Substitutions in a nanobody directed at prepilin peptidase-dependent protein A

Target, prepilin peptidase-dependent protein A from Gammaproteobacteria: MQSFFAYLAGKAIFRRRARANRRGILDAMNREHGYTLMETLVTLTLMMILSVGGLYGWQRWQQQQRLWQTAVQVRDFLLFLRDDANAYNRDRVLRVGQDEVGWCLSAEGEGPDCASGTSFTLRPRWPGITLAGVTPGLGFYGLRSTAWAGNLRLQSAAGSWSIVISHWGRIRLCRSDSAGGCQ

Starting binder, a nanobody: EVQLQASGGGFVQPGGSLRLSCAASGSTSSVFNIGWFRQAPGKEREFVSAINTYNGDISYYADSVKGRFTISRDNSKNTVYLQMNSLRAEDTATYYCAPQTDGSWYWDYDYWGQGTQVTVSS

Predicted structure:
């Protein structure tokens, strides 16, 4: 006990001599050991900014993935139609249908039947992706192992993709207006 | 660049016939398909017929004209014809022809020109 009081008394004497430095020490202690109202407000503001940025980035990324996956789905459907046309020496001509749910692609029968549910009918998995254009008569001619050259364009808030079919039946995914961006 | 000119339009009575011509000039070696489109006043452009000029005489028709219209080609004249039979009032429109090239994802709407007017009325 006596050593503790002597220690505190010595610290009080030094406090008088260090009066100008005491303000600097107290400011440093506030910065190092406590949450001020200012520090709390800055932290909450940064968390809100990061949360808004994160939500926006996630939504944009998700829309891009949905568009890309739909483009891949259409490409794979066209690959299937080409293989069917060649395997059975028959023509598979693509038709565009529309119903209350959305657009569909069909390659069976005289008209599109979006409700058929067969492997010759494709529906997009997500809303908000539009079929902005389809080359008329697009399809595959199995007897000649050729295709009607053309494209399909998919569009959404995230951008656009084109599925391009060459005369020889090569199918490529291209971003927007860039032939050099084809895979 | 390829240039297409549609001609042969006119006035005809219902049930009548017309033959449209699409003459191609310029750089035609890259054209794989030639198609006919039509646009009535206040309506969107619609596909009528097309012919694949590379793989022989493969032709395609819209359902509304199937069995009435015949598309054909004369290679010696670089000309595509659309024979329109059994014309109806709903066939009244401006008719356009358009080219398609391999590796292009354009149904080249910027190259369609003025078109030719077909009017079907009694």

Residues are numbered sequentially along each chain, without an antibody numbering scheme. The structures and every effect on binding described here come from computation, with no experimental measurement behind them.

The site spans target loops and neighbouring strands. At the start, binder Asn33, Ala50, Asn52, Ile58 and Tyr60 surround target Trp148, while binder Phe32, Tyr54 and Asp102 meet target His167. The framework covers target Pro136 and reaches Arg95, and binder Trp105 lies against target Asn151. Each step modifies the best design so far, called the reference.

Step 1. Tyr106Glu, in CDR3, is a predicted loss for binding. The tyrosine only grazes target Asn151, and the variant has no reliable pose. Such slight contact explains little, though the ring may support the binder's own loop.

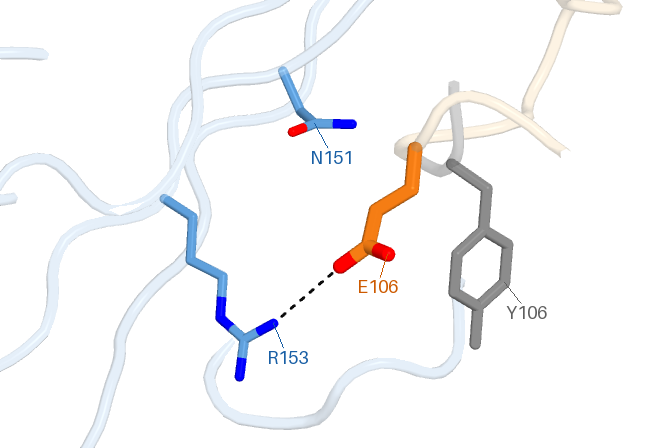
Tyr106Glu with target Asn151 and Arg153, with the old side chain gray, the new one orange and target residues blue. Dashes in these pictures mark polar contacts in a single prediction; some don't hold up in repeat predictions, and the text doesn't count them.

Step 2. Under Ala50Ile and Tyr54Phe, both in CDR2, predicted binding is worse. Ala50 rests against target Trp148 and Tyr54 against His167 and Trp168, but the variant cannot be placed with confidence. Isoleucine may crowd Trp148, although the pair does not separate the two effects.

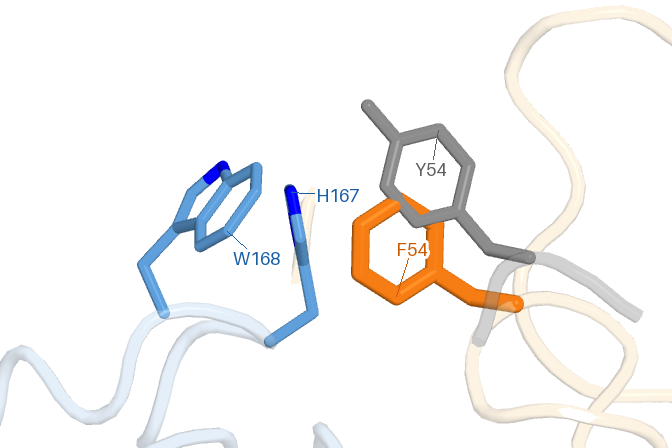
Tyr54Phe with target His167 and Trp168.

Step 3. Tyr106Arg is classified as affinity-reducing in the model. The light touch on target Asn151 again gives way to an uncertain pose. Since both charges fare poorly, this position may prefer an uncharged ring.

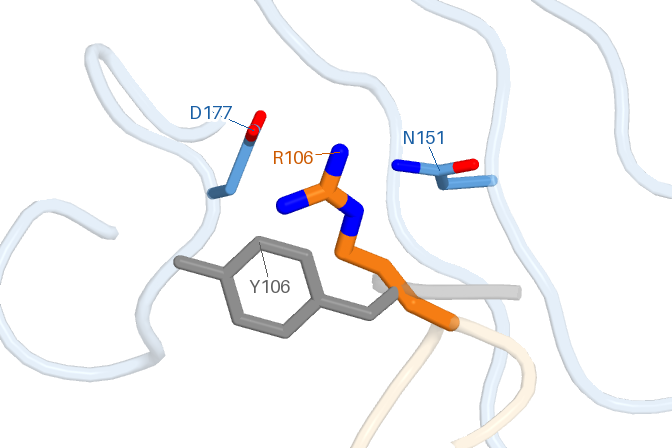
Tyr106Arg with target Asn151 and Asp177.

Step 4. The computed effect of Asn33Tyr, in CDR1, on binding is negative. Asparagine lies against target Trp148, whereas tyrosine yields no dependable pose. A rigid ring may be too bulky beside the indole.

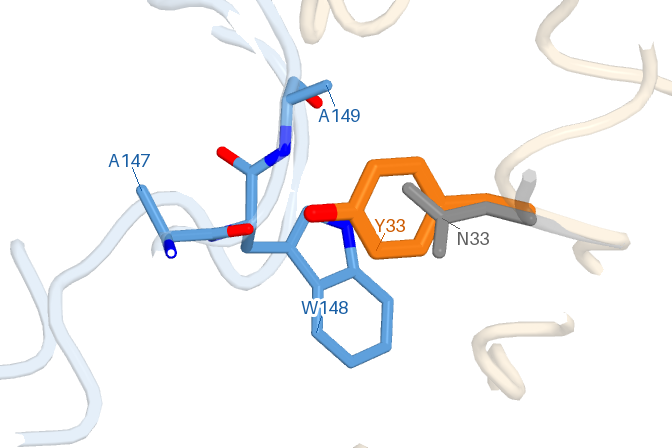
Asn33Tyr laid onto the earlier design's pose, with target Ala147, Trp148 and Ala149.

Step 5. With Ile51Trp, in CDR2, modelled binding is enhanced. Isoleucine only brushes target Trp148 and tryptophan makes no lasting contact, so the benefit is presumably indirect. Binder Asn55 now meets target Tyr141 and hydrogen-bonds to the Ala147 backbone, and binder Gln100 hydrogen-bonds to Trp148. Binder Asn33 and Ile58 lose their packing on Trp148, and Tyr54 leaves target Trp168. This variant becomes the reference.

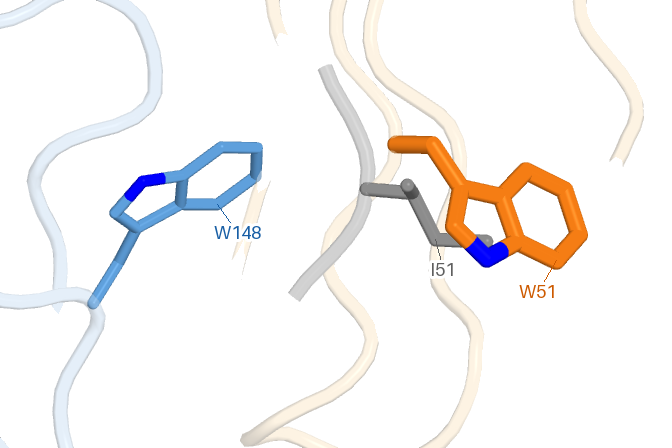
Ile51Trp with target Trp148.

Step 6. The Asp57Glu variant, changed in CDR2, is predicted to be a far weaker binder than the reference. Aspartate has no persistent target contact here, and the glutamate variant has no reliable pose. The contacts do not explain so large an effect.

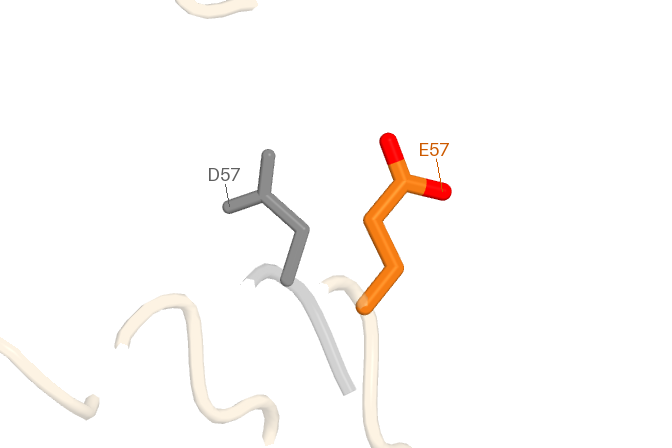
Asp57Glu, with no target residue close enough to be drawn.

Step 7. Phe32Ser with Asn33Gln, both in CDR1, is a predicted gain for binding. The old residues barely reach the target. Ser32 now sits against target His167 and hydrogen-bonds to it, while Gln33 lies on target Trp148 and hydrogen-bonds to it and to the Ala149 backbone. A small hydroxyl and a longer amide plausibly suit these polar groups, but neither can be credited alone.

The pose shifts, restoring binder Tyr54 against target Trp168, binder Ile58 against Trp148, and a salt bridge from binder Asp63 to target Arg95. The Asn55 contact with Tyr141, the Gln100 bond to Trp148 and a backbone bond from binder Trp105 to target Thr135 are lost. Both substitutions enter the reference.

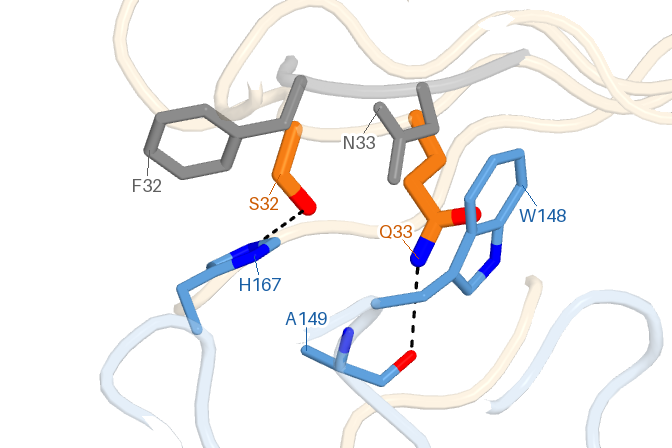
Asn33Gln and Phe32Ser with target Trp148, Ala149 and His167.

Step 8. Under Trp51Ile, which restores the original residue, computed binding is better. Tryptophan has no lasting target contact, and isoleucine only skims Trp148. The pose moves again, bringing binder Ile58, Trp105 and Tyr106 against target Arg144, Asn151 and Pro136, respectively. Hydrogen bonds from binder Gln33 to Trp148 and Gln100 to Ala149 disappear, as does the Tyr54 contact with Trp168. The preference at position 51 thus appears to depend on the surrounding sequence. The reference now carries only Ser32 and Gln33 as changes.

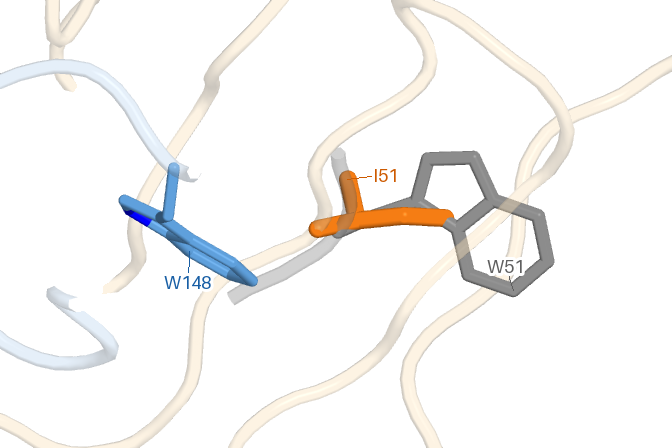
Trp51Ile with target Trp148.

Step 9. Gln33Met with Tyr54Pro is classified as strongly affinity-reducing in the model. Gln33 touches target Trp148, Ala149 and His167 and hydrogen-bonds to the Ala149 backbone, while Tyr54 lies against His167. The variant has no trustworthy pose. Methionine cannot replace the amide's hydrogen bond, and proline removes the aromatic ring and constrains the backbone, so either could be responsible.

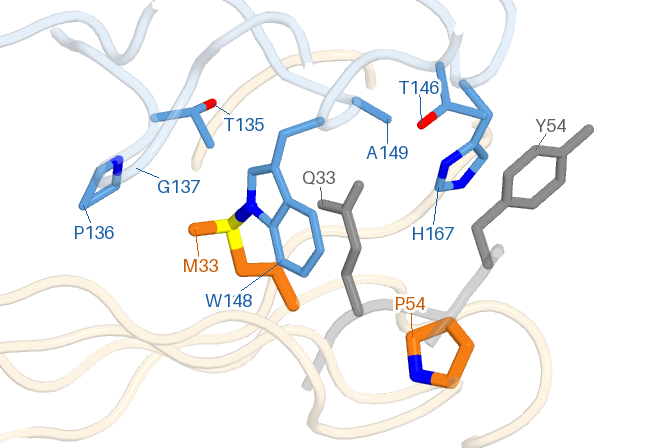
Gln33Met and Tyr54Pro with target residues including Trp148, Ala149 and His167.

Step 10. The predicted effect of Asp57Glu on binding to the target, in this background, is negative. Asp57 now hydrogen-bonds through its backbone to target Arg144, whereas glutamate scarcely touches that residue. A longer acidic side chain alone seems insufficient to engage the arginine.

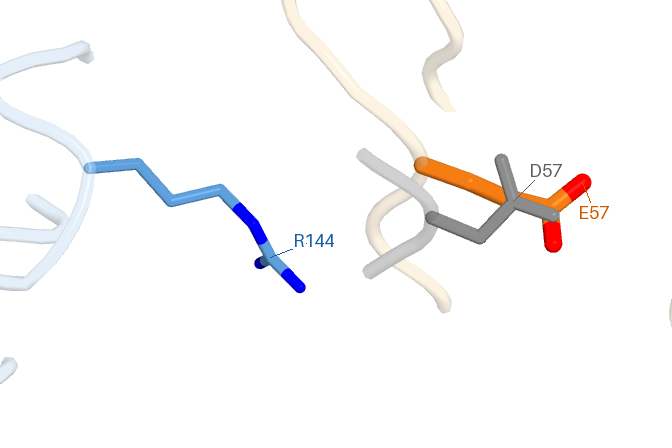
Asp57Glu with target Arg144.

Step 11. With Asn52Glu, in CDR2, modelled binding is greatly diminished. Asparagine rests on target Trp148, and the variant cannot be placed reliably. A longer, charged side chain may be hard to bury against the indole.

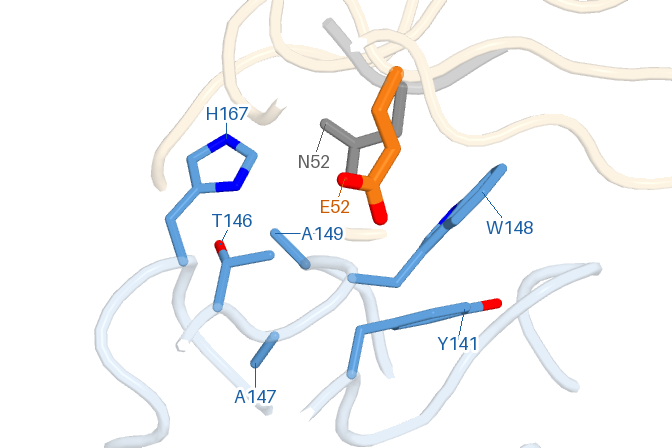
Asn52Glu laid onto the earlier design's pose, with target residues including Tyr141, Trp148 and His167.

Step 12. The Tyr54Phe variant is predicted to bind about as well as the reference. Phenylalanine keeps the contact with target His167 and adds Thr146 and Trp168. Binder Gln100 regains its bond to Trp148, while Ile58 leaves Arg144. The hydroxyl appears dispensable, which points to Ala50Ile in step 2, although the background differs. The reference stays unchanged.

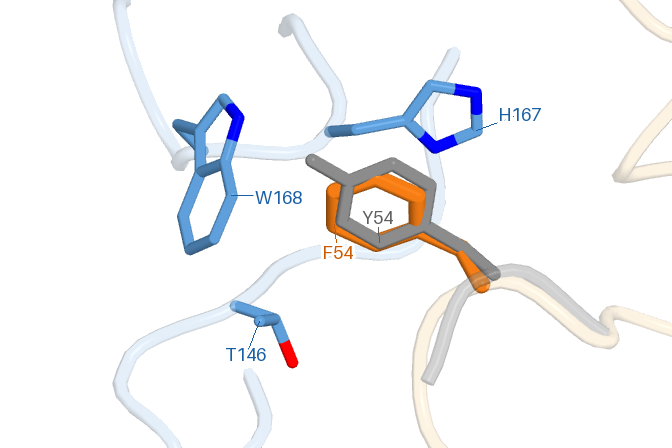
Tyr54Phe with target Thr146, His167 and Trp168.

Step 13. Ile58Thr, in CDR2, is a large predicted loss for binding. Isoleucine contacts target Tyr141, Arg144 and Trp148, and threonine keeps the two aromatics. New CDR3 contacts with target Thr135, Asn151 and Ser162 do not compensate. Because the Arg144 contact also vanishes in step 12 without penalty, the likelier cause is a smaller, more polar group against the rings.

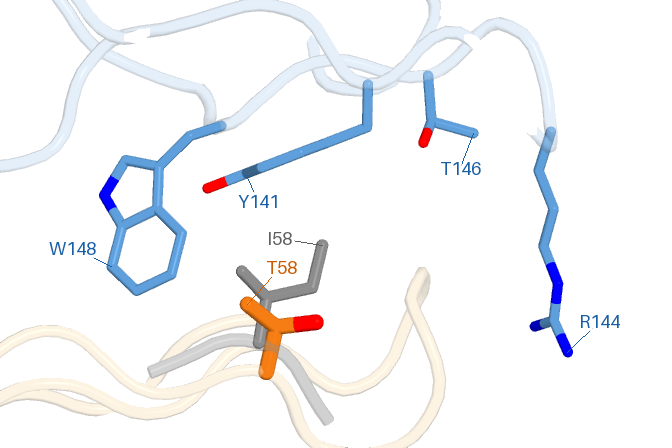
Ile58Thr with target Tyr141, Arg144, Thr146 and Trp148.

Step 14. Under Tyr54Phe and Tyr106Phe, computed binding is essentially unaffected. Phe54 again adds target Thr146 and Trp168 to His167, and Phe106 keeps target Pro136 and adds Thr135. Binder Asn55 takes over from Ile58 at Arg144, adding a hydrogen bond, and Gln100 bonds to Trp148. The rings seem to suffice at both positions, but the extra contacts bring no clear gain, and the reference stands.

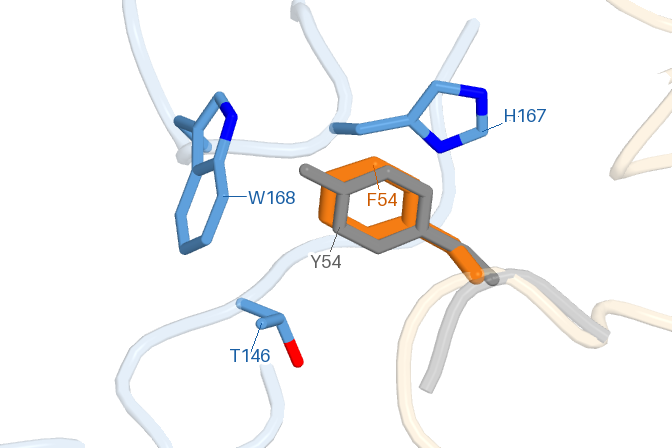
Tyr54Phe with target Thr146, His167 and Trp168.

Step 15. Tyr54Glu is classified as affinity-reducing in the model. Glutamate still lies against target His167. Binder Asn55 gains a bond to target Thr146 and binder Asp102 meets target Ser166, while Ile58 leaves Arg144. With phenylalanine tolerated, the inference is that a broad ring suits this surface better than a carboxylate.

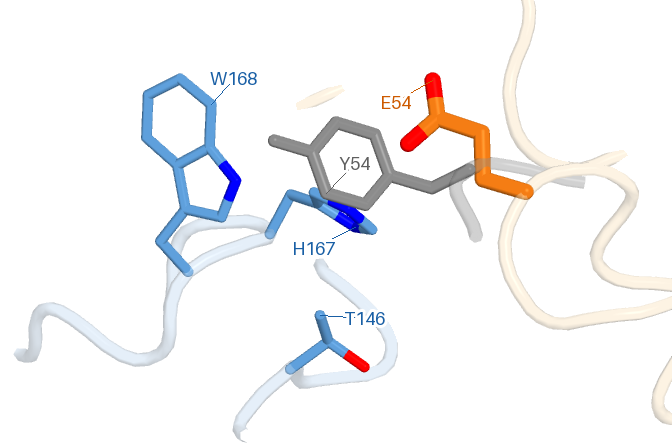
Tyr54Glu with target Thr146, His167 and Trp168.

Step 16. The computed effect of Ile58Met on binding is negative. Methionine retains target Tyr141 but loses Arg144 and Trp148, and a renewed bond from binder Gln33 to Trp148 does not offset this. Together with threonine, this suggests that the position needs both branching and a nonpolar surface.

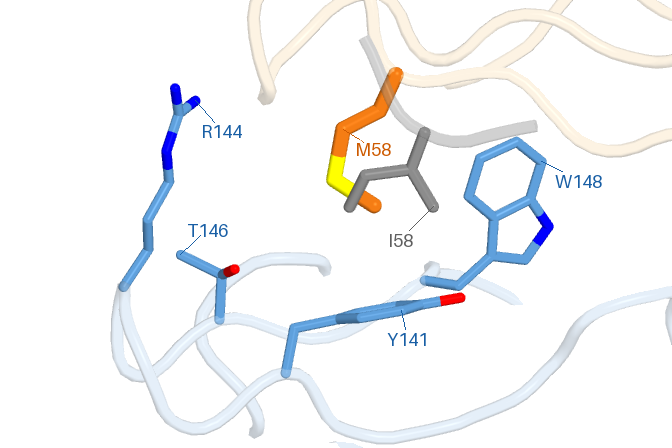
Ile58Met with target Tyr141, Arg144, Thr146 and Trp148.

Step 17. With Gly56Pro and Asp57Glu, both in CDR2, modelled binding is enhanced. Gly56 only grazes target Arg144, and proline makes no lasting contact. In place of aspartate's backbone bond, Glu57 forms a salt bridge with Arg144 and lies against target Leu143. Binder Ile58 trades Arg144 for Leu143 and Thr146, and Asn55 hydrogen-bonds to Thr146. Glutamate without proline fares worse in steps 6 and 10, so proline may shape the loop to aim it at the arginine. Proline alone is untested. Both substitutions enter the reference.

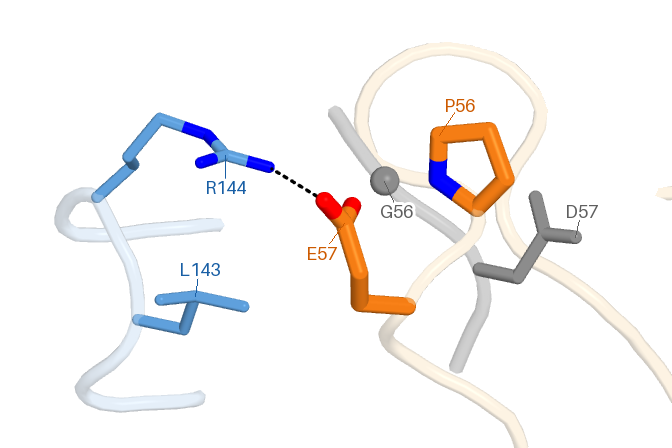
Asp57Glu and Gly56Pro with target Leu143 and Arg144.

The best design overall carries Phe32Ser, Asn33Gln, Gly56Pro and Asp57Glu. It is predicted to bind far better than the start, with a confidently modelled interface.

Final binder: EVQLQASGGGFVQPGGSLRLSCAASGSTSSVSQIGWFRQAPGKEREFVSAINTYNPEISYYADSVKGRFTISRDNSKNTVYLQMNSLRAEDTATYYCAPQTDGSWYWDYDYWGQGTQVTVSS

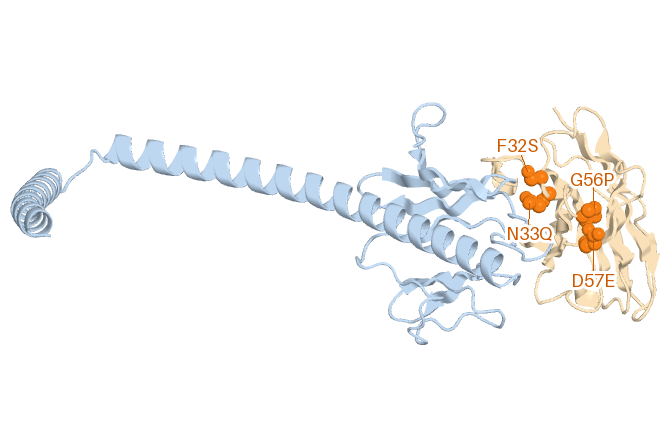
The whole final complex, with the target pale blue, the binder pale orange and side chains that differ from the start as orange spheres.

The predictions favor a close fit around target Trp148, with small Ala50, neutral Asn52 and branched, nonpolar Ile58, which also covers target Tyr141. In CDR1 they favor Ser32 and Gln33 as a pair, although their hydrogen bonds do not persist in the final model. Binder positions 54 and 106 do best with tyrosine or phenylalanine, facing target His167 and Pro136. At target Arg144, Glu57 is favored only together with Pro56.

Other final contacts come from positions never varied, so their preferences are untested. Binder Phe47 and Tyr60 cover target Pro136, Asp63 pairs with Arg95, Asp102 hydrogen-bonds to His167, and Trp105 lies across the strands bearing Val134 and Asn151.

The predictions disfavor charge at binder position 106, glutamate at 52 or 54, tyrosine at 33, and threonine or methionine at 58. Ile50, Met33 and Pro54 are suspect, but appear only in pairs. Position 51 depends on context, with isoleucine preferred once Ser32 and Gln33 are present.